# Reworking a Minibinder for a Legionella Leucine-Rich Repeat Protein

The target is a leucine-rich repeat-containing protein from the bacterium Legionella sainthelensi; the sequence shown may be one domain of it.

Target sequence: MQSLRNMSGEEITQAFATIPQGVSALDIGWNALGEISGAELAQAFATMPQGITTLDLSRNSLGEKSGAELAQALVVLPQGVTTLDLRNNQFEKKSTDELTLIFEAIPQHLACVTLTVQELNQMSTVSLRLLSQLLSHQRQEPDKFAVRASLPCCNESL

Starting 72-residue minibinder: MREEILRKYEIFKREGFSGKGLEFLNALMKLTEEEFKEIEEEINKESYVKFFYDSEEKEFIAKIYKESDYLQ

Predicted structure:
């Protein structure tokens, strides 16, 4: 796994641009991405392979950014992303208003979000209900999600 | 213990992330990995939230799915 912790936003953008276009699953956790600006992060995200469906952003201190700043970066994630791991980014400390901005910005076709049980237990009930509603609302046209209508459980139950 | 945590799971299934449903999350975090495996199949059978233990990071995780995708 390539470490991005000491890279500038431009260096991270160049690193992402070198990812082979056939990559569908990318793990960039543990990289302190919360330390670059939202605009720099958006630029880096825009260079990722467009075929990525599974993205791990865990342990990047993304919660250090305001909801609006982080949303600026999340809206440019590849639109094919259906599985997003956001655990351990300090989101349990954010207000409901900020979490709303963040979750509204993630890709419309998102089928699955991963958080730790500890984080969920520490979030407010209001924030958790809004998260569930936003995920359901983002999927108003079921035919757009046909490729993900069967949950990963088929792989886990087999 | 298994009967107690499965009763809390049934409440979580009905009420989700509200009120008494959150008691299941608290109880889940107290399980050992071996205890979790005894209930894992049952609690992941028919829910839009699936629970796993990540042995590399030593933490319980939840994968939250849109309800319509789970039922379709």
């Amino acid at each position: 796994m390539q470490s991005l912790r000491n890279m500038s936003g431009e260096e991270i953008t160049q690193a992402f641009a070198t990812i082979p276009q056939g990559v569908s699953a990318l793990d960039i956790g543990w990289n302190a991405l919360g330390e670059i600006s939202g605009a720099e992060l958006a630029q880096a995200f825009a260079t990722m392979p467009q075929g990525i469906t599974t993205l791990d952003l865990s342990r990047n201190s993304l919660g250090e950014k305001s909801g609006a700043e982080l949303a600026q970066a999340l809206v440019v994630l590849p639109q094919g992303v259906t599985t997003l791991d956001l655990r351990n980014n300090q989101f349990e400390k954010k207000s409901t208003d900020e979490l709303t901005l963040i979750f509204e910005a993630i890709p419309q076709h998102l089928a699955c979000v991963t958080l730790t049980v500890q984080e969920l237990n520490q979030m407010s009930t209001v924030s958790l209900r809004l998260l569930s509603q936003l995920l359901s609302h983002q999927r108003q046209e079921p035919d757009k999600f046909a490729v993900r209508a069967s949950l990963p459980c088929c792989n886990e139950s087999l | 213990m298994r009967e107690e945590i499965l009763r809390k799971y049934e409440i979580f299934k009905r009420e989700g992330f509200s009120g008494k449903g959150l008691e299941f999350l608290n109880a889940l975090m107290k399980l050992t990995e071996e205890e979790f495996k005894e209930i894992e199949e049952e609690i992941n059978k028919e829910s839009y939230v699936k629970f796993f233990y990540d042995s590399e990071e030593k933490e319980f995780i939840a994968k939250i799915y849109k309800e319509s995708d789970y039922l379709q």

Every structure and every outcome below is computed; nothing here has been measured at the bench.

The site on the target has three characters. A strand, Cys112 to Thr116, offers its backbone for pairing. Beside it lies a greasy surface built from Val117, Leu120, Leu128, Leu131 and Leu135. At one edge sit two positively charged residues, Arg59 and Arg87, with Asn88 next to them. A loop from Pro142 to Arg148 closes the far side.

The starting binder lays its second strand, residues 59 to 65, along the target's strand. Its helix 2 covers the greasy surface, and its acidic residues Asp54, Glu57 and Glu59 face the two arginines. Each design below is compared with the parent sequence, meaning the best one so far.

## 1. p.Lys63Gln, p.Lys66Ser and p.Asp69Ser

What happens when three charged residues near the binder's C-terminal end, in strand 2, the following loop and helix 4, become small or neutral polar ones?

Prediction: the design is computed to be neutral, so the parent sequence stays. Lys63 rests on the target's Cys112, whereas Gln63 only grazes its surroundings. Lys66 lies against the target's Leu135 and Gln138; Ser66 instead hydrogen-bonds to the backbone of Leu110 and pairs its own backbone with Ala111. Asp69 loses a marginal touch. These gains and losses may offset one another, though the pose also shifts.

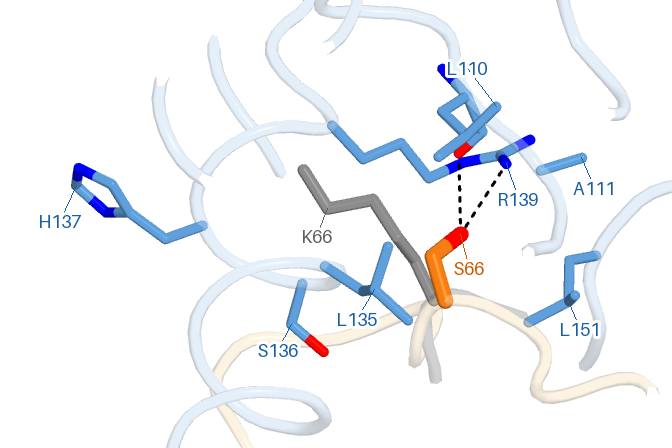
Close-up of p.Lys66Ser near the target's Leu110, Ala111 and Leu135, with the old side chain gray, the new one orange and the target's residues blue. In every panel, a dashed line is a polar contact in that particular model; the discussion ignores those that don't recur across predictions.

## 2. p.Glu57Asp, p.Glu59Gly and p.Ala62Tyr

Can the acidic edge be trimmed at 57 and 59 while a large aromatic ring enters strand 2 at 62?

Prediction: this design is much less likely to bind, by the model, and is dropped. In the parent sequence, Glu57 and Glu59 both form salt bridges with the target's Arg59, and Glu59 also reaches Arg87 and Asn88. Ala62 pairs its backbone with the target's Leu115. The model finds no reliable placement for the new binder, so no replacement contacts can be read. Glycine's lack of a charged side chain may contribute, but the three substitutions cannot be separated.

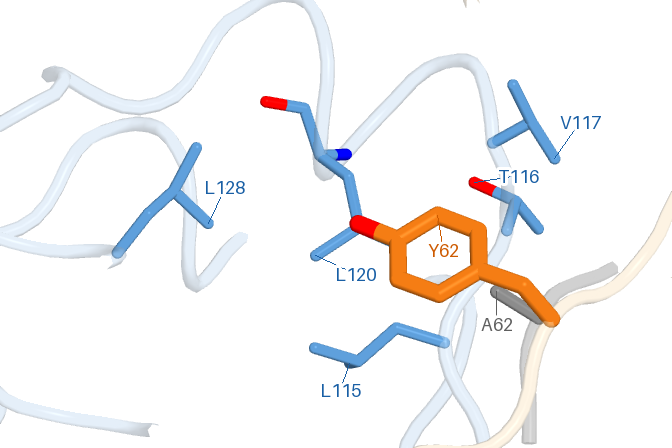
Close-up of p.Ala62Tyr, laid onto the earlier design's pose, near the target's Leu115, Val117 and Leu120.

## 3. p.Tyr9Lys, p.Tyr48Pro and p.Asp69Phe

What if helix 1 gains a lysine, the loop before strand 1 a proline, and helix 4 a phenylalanine?

Prediction: the combination is computed to be unfavorable, and the parent sequence stays. Neither residue 9 nor residue 48 has a steady target contact before or after. Phe69 does gain one, against the target's Arg148. Elsewhere, though, the pose shifts and the binder's Phe17 leaves Leu120 and Leu128. One new aromatic contact may not repay that greasy loss, and the contacts do not say which substitution causes it.

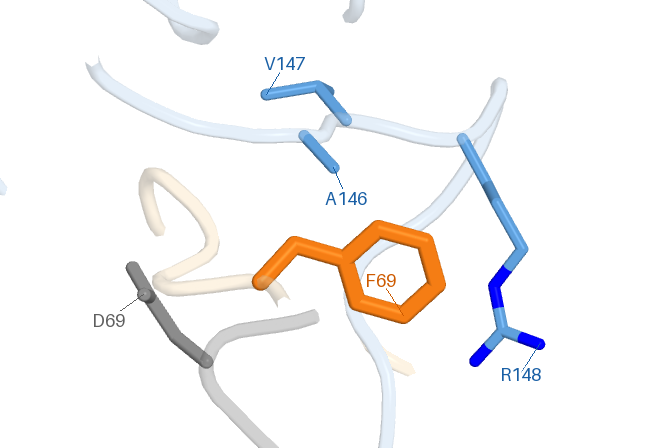
Close-up of p.Asp69Phe near the target's Ala146, Val147 and Arg148, with the old binder laid onto the new pose.

## 4. p.Glu57Lys

Does reversing the charge at loop position 57 matter?

Prediction: p.Glu57Lys is computed to be neutral and is not carried forward. Glu57 forms a salt bridge with the target's Arg59. Lys57 only grazes Arg59 and Arg87, as expected when like charges meet. The binder's other acids at this edge, Asp54 and Glu59, may cover for the loss.

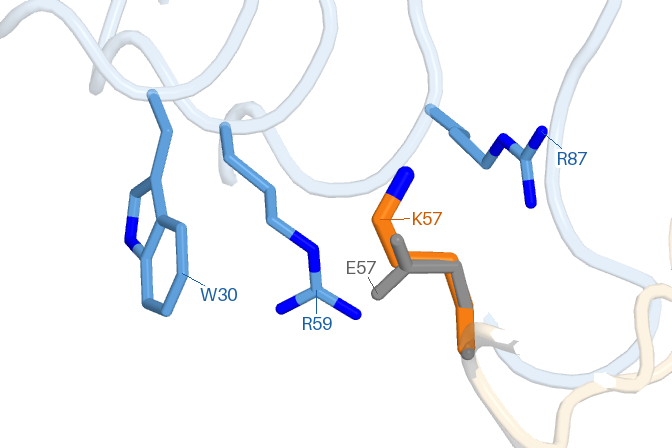
Close-up of p.Glu57Lys near the target's Trp30, Arg59 and Arg87.

## 5. p.Leu22Lys

Helix 2 faces the greasy part of the site. How does it take a charged lysine at position 22?

Prediction: p.Leu22Lys is computed to be favorable, and it becomes part of the parent sequence. Leu22 rests on the target's Leu128. Lys22 instead hydrogen-bonds through its side chain to the backbone of Asn121 and Met123, and lies against Asn121. A likely reason is that lysine can satisfy polar backbone groups that leucine cannot.

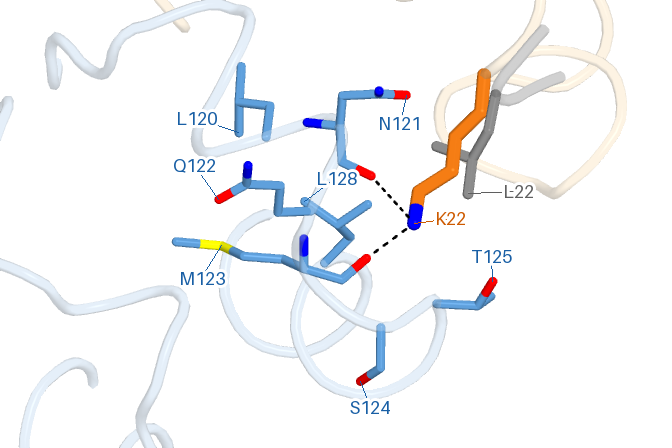
Close-up of p.Leu22Lys near the target's Asn121, Met123 and Leu128.

## 6. p.Met29Leu

Further along helix 2, is methionine's flexible chain needed, or will branched leucine serve?

Prediction: no real change is computed, so Met29 remains. Both side chains rest on the same target residues, Val117, Gln118 and Asn121. The two are similar in size and greasiness, which plausibly makes them interchangeable here.

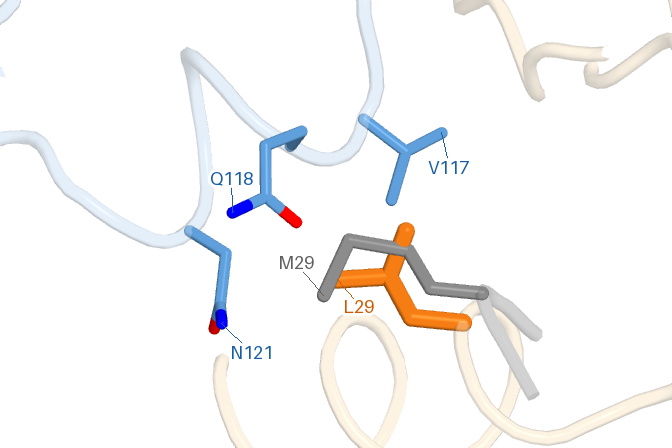
Close-up of p.Met29Leu near the target's Val117, Gln118 and Asn121.

## 7. p.Leu25Phe

Would an aromatic ring at position 25, also in helix 2, improve on leucine?

Prediction: alone, p.Leu25Phe is computed to be about neutral, and Leu25 is kept. Leucine and phenylalanine both cover the target's Val117, Leu120 and Asn121. The binder's Phe17 gains contact with Ser132, while Glu67 loses its backbone pairing with Leu135. Both residues are greasy, so this surface may simply accept either.

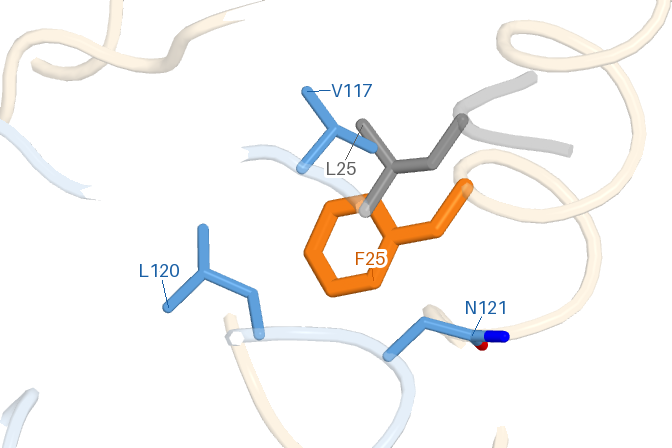
Close-up of p.Leu25Phe near the target's Val117, Leu120 and Asn121.

## 8. p.Phe52Tyr

What does a single added hydroxyl do at position 52 in strand 1?

Prediction: p.Phe52Tyr is much less likely to bind, by the model, and is rejected. Phe52 touches the target's Leu158; Tyr52 moves to Cys112. The larger changes are remote: the pose shifts, Phe17 leaves Leu120 and Leu128, and Lys22 loses its hydrogen bond to the backbone of Asn121. The new hydroxyl's polarity may suit this position poorly, but the contacts do not show how it would cause those distant losses.

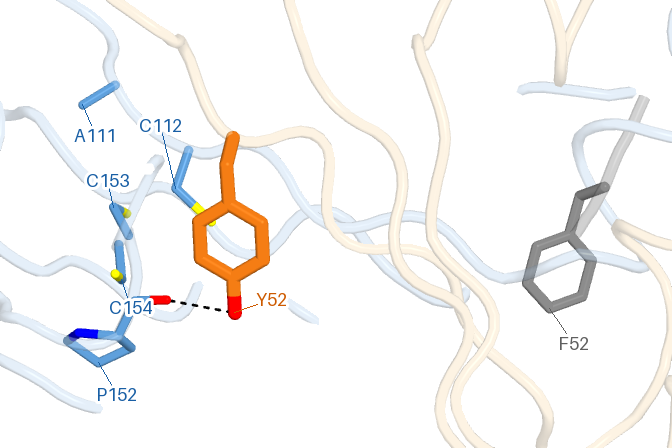
Close-up of p.Phe52Tyr near the target's Cys112, Pro152 and Cys153, with the old binder laid onto the new pose.

## 9. p.Tyr70Phe

Does helix 4 need the hydroxyl at position 70?

Prediction: p.Tyr70Phe is computed to be neutral, and Tyr70 stays. Tyr70 rests on the target's Leu151, while Phe70 has no steady target contact. Losing that touch at no predicted cost suggests it contributes little.

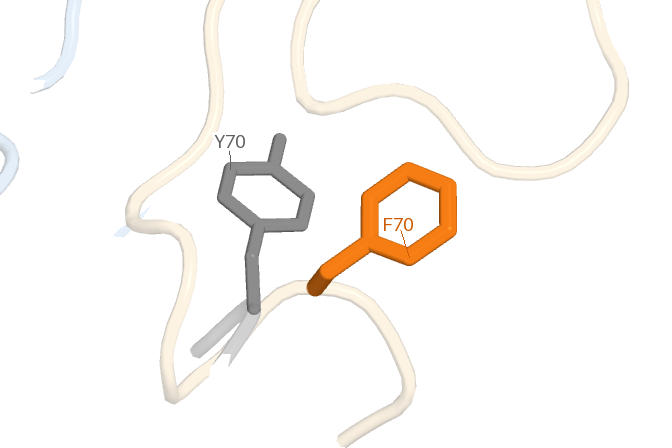
Close-up of p.Tyr70Phe, with the old binder laid onto the new pose and no target residue close enough to be drawn.

## 10. p.Glu59Trp

Can a large aromatic ring replace the acid at position 59, at the start of strand 2?

Prediction: p.Glu59Trp is computed to be strongly unfavorable, and Glu59 is retained. Glu59 forms salt bridges with the target's Arg59 and Arg87 and a hydrogen bond to Asn88. Trp59 still covers Arg59, Asn88 and Thr116, but the salt bridges and hydrogen bond are gone. The probable reason is charge: tryptophan has none to pair with the arginines.

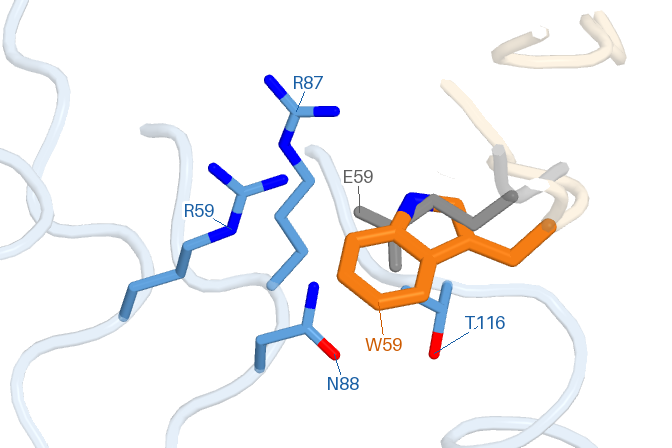
Close-up of p.Glu59Trp near the target's Arg59, Arg87 and Asn88.

## 11. p.Lys13Leu, p.Leu25Phe and p.Glu56Lys

How does Phe25 fare when helix 1 also gains a leucine and the loop between the strands a lysine?

Prediction: the trio is computed to be favorable, and all three substitutions join Lys22 in the parent sequence. Phe25 keeps leucine's contacts with the target's Val117, Leu120 and Asn121. Leu13 only grazes Lys144 and Val147, where Lys13 rested on Val147, and residue 56 has no steady target contact in either form. Since p.Leu25Phe alone was predicted neutral, the gain may come from the other two or from the combination; the contacts do not explain it.

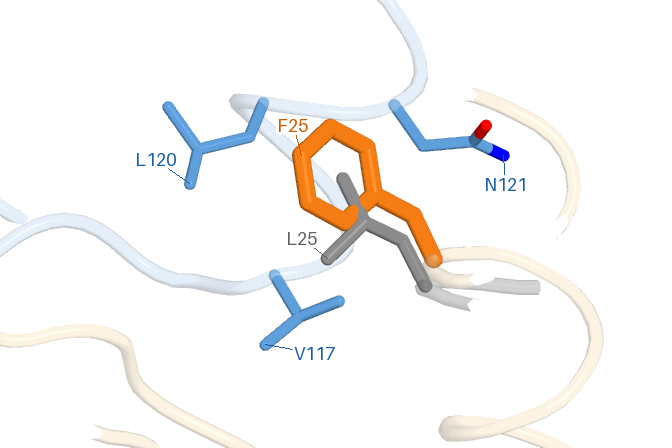
Close-up of p.Leu25Phe near the target's Val117, Leu120 and Asn121.

## 12. p.Arg14Leu, p.Lys22Arg and p.Ala62Leu

What if arginine takes over at 22 while leucines enter helix 1 at 14 and strand 2 at 62?

Prediction: this design is far less likely to bind, by the model, and none of it is kept. Arg22 preserves the hydrogen bonds to the backbone of the target's Asn121 and Met123 and adds one to Thr125. Residue 14, however, loses its backbone hydrogen bond to Lys144. Leu62 reaches Leu120 just as the binder's Ile64 leaves it, so the bulkier side chain may be crowding its neighbor. Individual blame cannot be assigned.

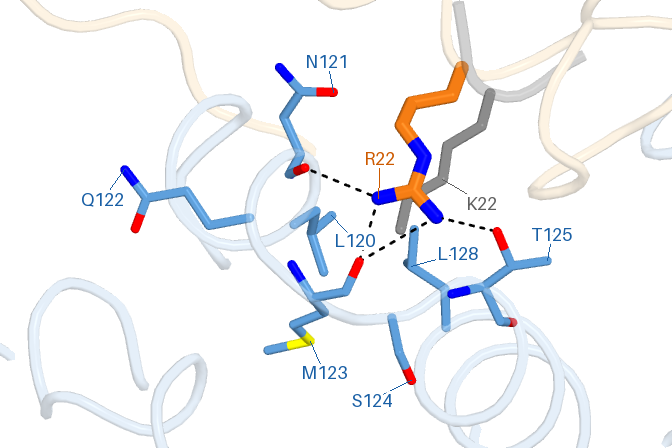
Close-up of p.Lys22Arg near the target's Asn121, Met123 and Thr125.

## 13. p.Ile64Trp

Is there room for tryptophan at position 64, in the middle of the greasy surface?

Prediction: p.Ile64Trp is computed to be unfavorable, and Ile64 stays. Ile64 touches the target's Val113, Leu120, Leu131, Leu135 and Phe145. Trp64 keeps the backbone pairing with Val113 and its contacts with Leu120 and Leu135, but gives up Leu131 and Phe145 and gains only Ser132. Tryptophan's size probably prevents it from fitting where isoleucine does.

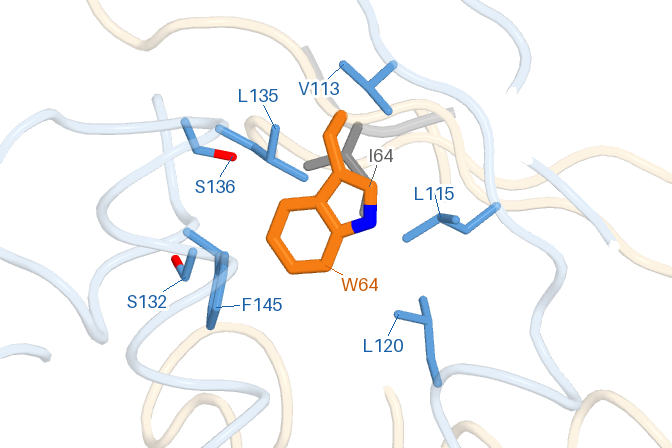
Close-up of p.Ile64Trp near the target's Leu120, Leu135 and Phe145.

## 14. p.Glu46Phe, p.Phe60Leu and p.Ala62Met

Can more greasy surface help, with phenylalanine in the loop at 46, methionine at 62 and a smaller leucine at 60?

Prediction: the design is computed to be unfavorable, and the parent sequence is unchanged. Phe46 rests on the target's Leu151 but loses the backbone pairing with Arg148. Leu60 holds the same contacts with Val117 as Phe60. Met62 reaches Leu120, and again Ile64 leaves it, which fits the idea of crowding at 62. The substitutions remain untested separately.

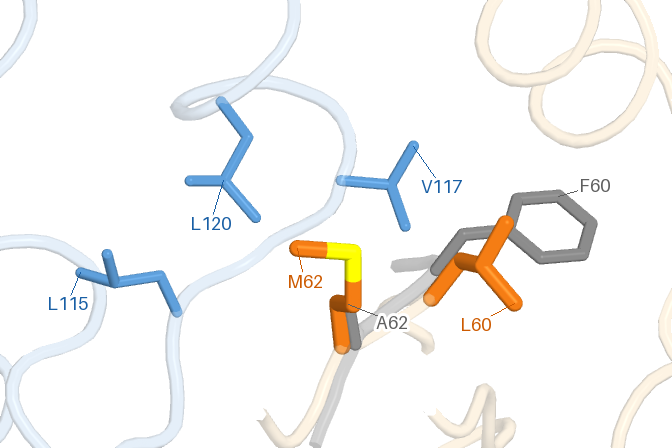
Close-up of p.Ala62Met and p.Phe60Leu near the target's Leu115, Val117 and Leu120.

## 15. p.Asp54His, p.Glu59Tyr and p.Glu67Asp

Can polar aromatic residues stand in for the acids at 54 and 59, with a shorter acid at 67 in helix 4?

Prediction: this combination is less likely to bind, by the model, and is set aside. His54 only grazes the target's Arg87, where Asp54 forms a salt bridge. Tyr59 hydrogen-bonds to Arg87 and Asn88 but cannot replace Glu59's salt bridges. Asp67 loses the backbone pairing with Leu135. Reduced negative charge beside the arginines is a plausible factor, though not an isolated one.

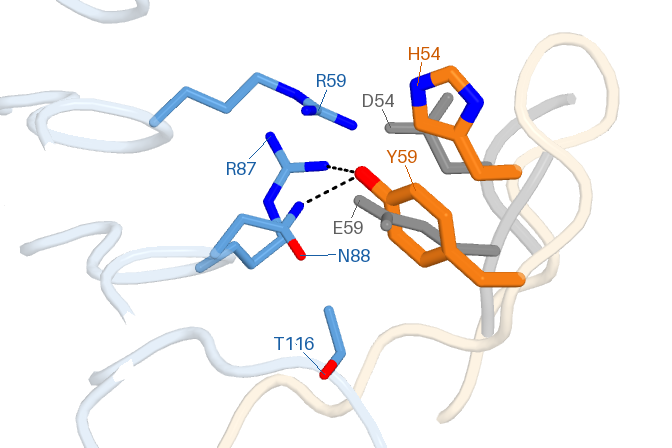
Close-up of p.Glu59Tyr and p.Asp54His near the target's Arg59, Arg87 and Asn88.

## 16. p.Ser47Tyr, p.Lys63Gln and p.Tyr65Phe

What follows from a bulky tyrosine in the loop at 47, with two milder substitutions in strand 2?

Prediction: the trio is computed to be strongly unfavorable, and the parent sequence stays. Ser47 only brushes the target's 146–148 loop, while Lys63 and Tyr65 both rest on Cys112. With no dependable pose for the new binder, the contacts cannot explain the result. Gln63 also appeared in an earlier neutral combination, so the added bulk at 47 is one possible cause, but unproven.

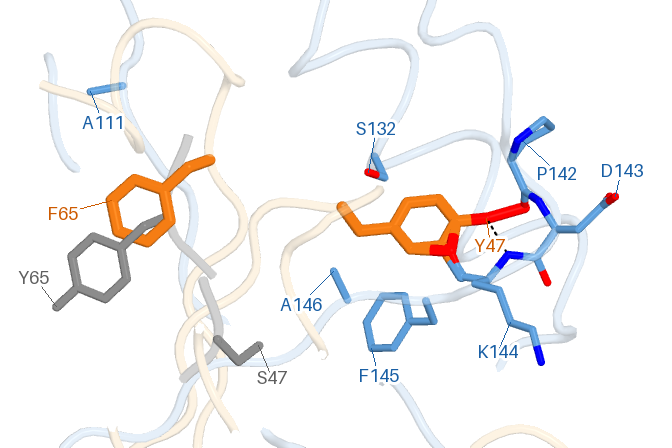
Close-up of p.Tyr65Phe and p.Ser47Tyr near the target's Ala111, Phe145 and Ala146.

## 17. p.Phe25Leu, p.Glu59Asp and p.Glu67Gly

Can position 25 return to leucine while the acid at 59 is shortened and the one at 67 removed?

Prediction: the design is much less likely to bind, by the model, and is discarded. The binder adopts a different pose. Leu25 rests on the target's Ser132 rather than Val117, Leu120 and Asn121; Asp59 bonds to Ser136 instead of the arginines; Gly67 loses its backbone pairing with Leu135. Leucine at 25 was tolerated earlier, so the shorter or missing acids may matter more, but the design does not separate them.

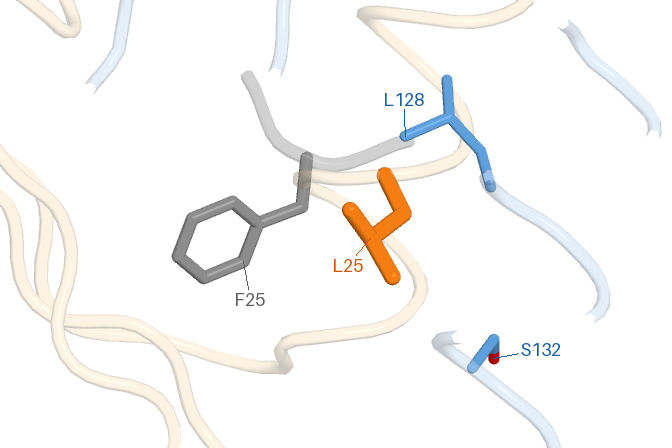
Close-up of p.Phe25Leu near the target's Leu128 and Ser132, with the old binder laid onto the new pose.

## The best design

The strongest prediction belongs to the parent sequence from design 11, which carries p.Lys13Leu, p.Leu22Lys, p.Leu25Phe and p.Glu56Lys. It is computed to be far more favorable than the starting binder.

Final sequence: MREEILRKYEIFLREGFSGKGKEFFNALMKLTEEEFKEIEEEINKESYVKFFYDSKEKEFIAKIYKESDYLQ

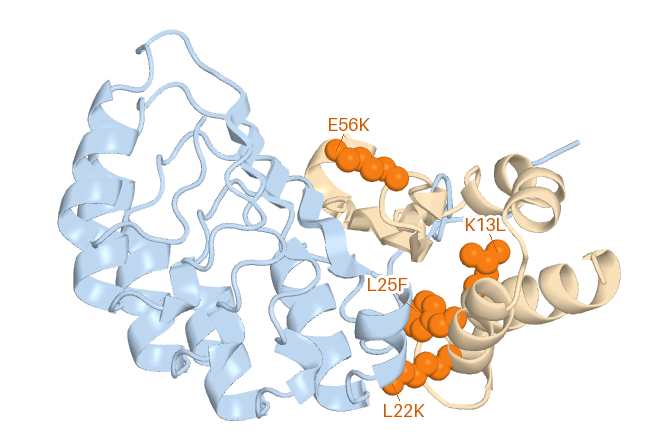
The whole final complex, with the target pale blue, the binder pale orange and the side chains that differ from the start shown as orange spheres.

## What this target wants from a binder

The predictions favor a negative charge at binder position 59, facing the target's Arg59 and Arg87. Tryptophan there is unfavorable alone, and glycine, tyrosine and aspartate appear only in poorer combinations. Position 57 is more forgiving, since even lysine is neutral. Asp54 is worth keeping, though its replacement was tested only in company.

In helix 2, position 22 favors lysine over leucine, which supports placing a hydrogen-bonding side chain near the exposed backbone of Asn121 and Met123. Arginine keeps those bonds, but its own effect is unresolved. Positions 25 and 29 need greasy side chains over Val117 and its neighbors: leucine or phenylalanine at 25, methionine or leucine at 29.

In the strands, the predictions favor isoleucine over tryptophan at 64 and phenylalanine over tyrosine at 52. Alanine is the cautious choice at 62, because every larger residue tried there came in a poorer combination. Glu67 deserves similar caution.

Above all, avoid trading the acid at 59 for bulk, or overfilling the greasy center. The benefit of Leu13 and Lys56 is best treated as belonging to their combination with Phe25 until each is tested alone.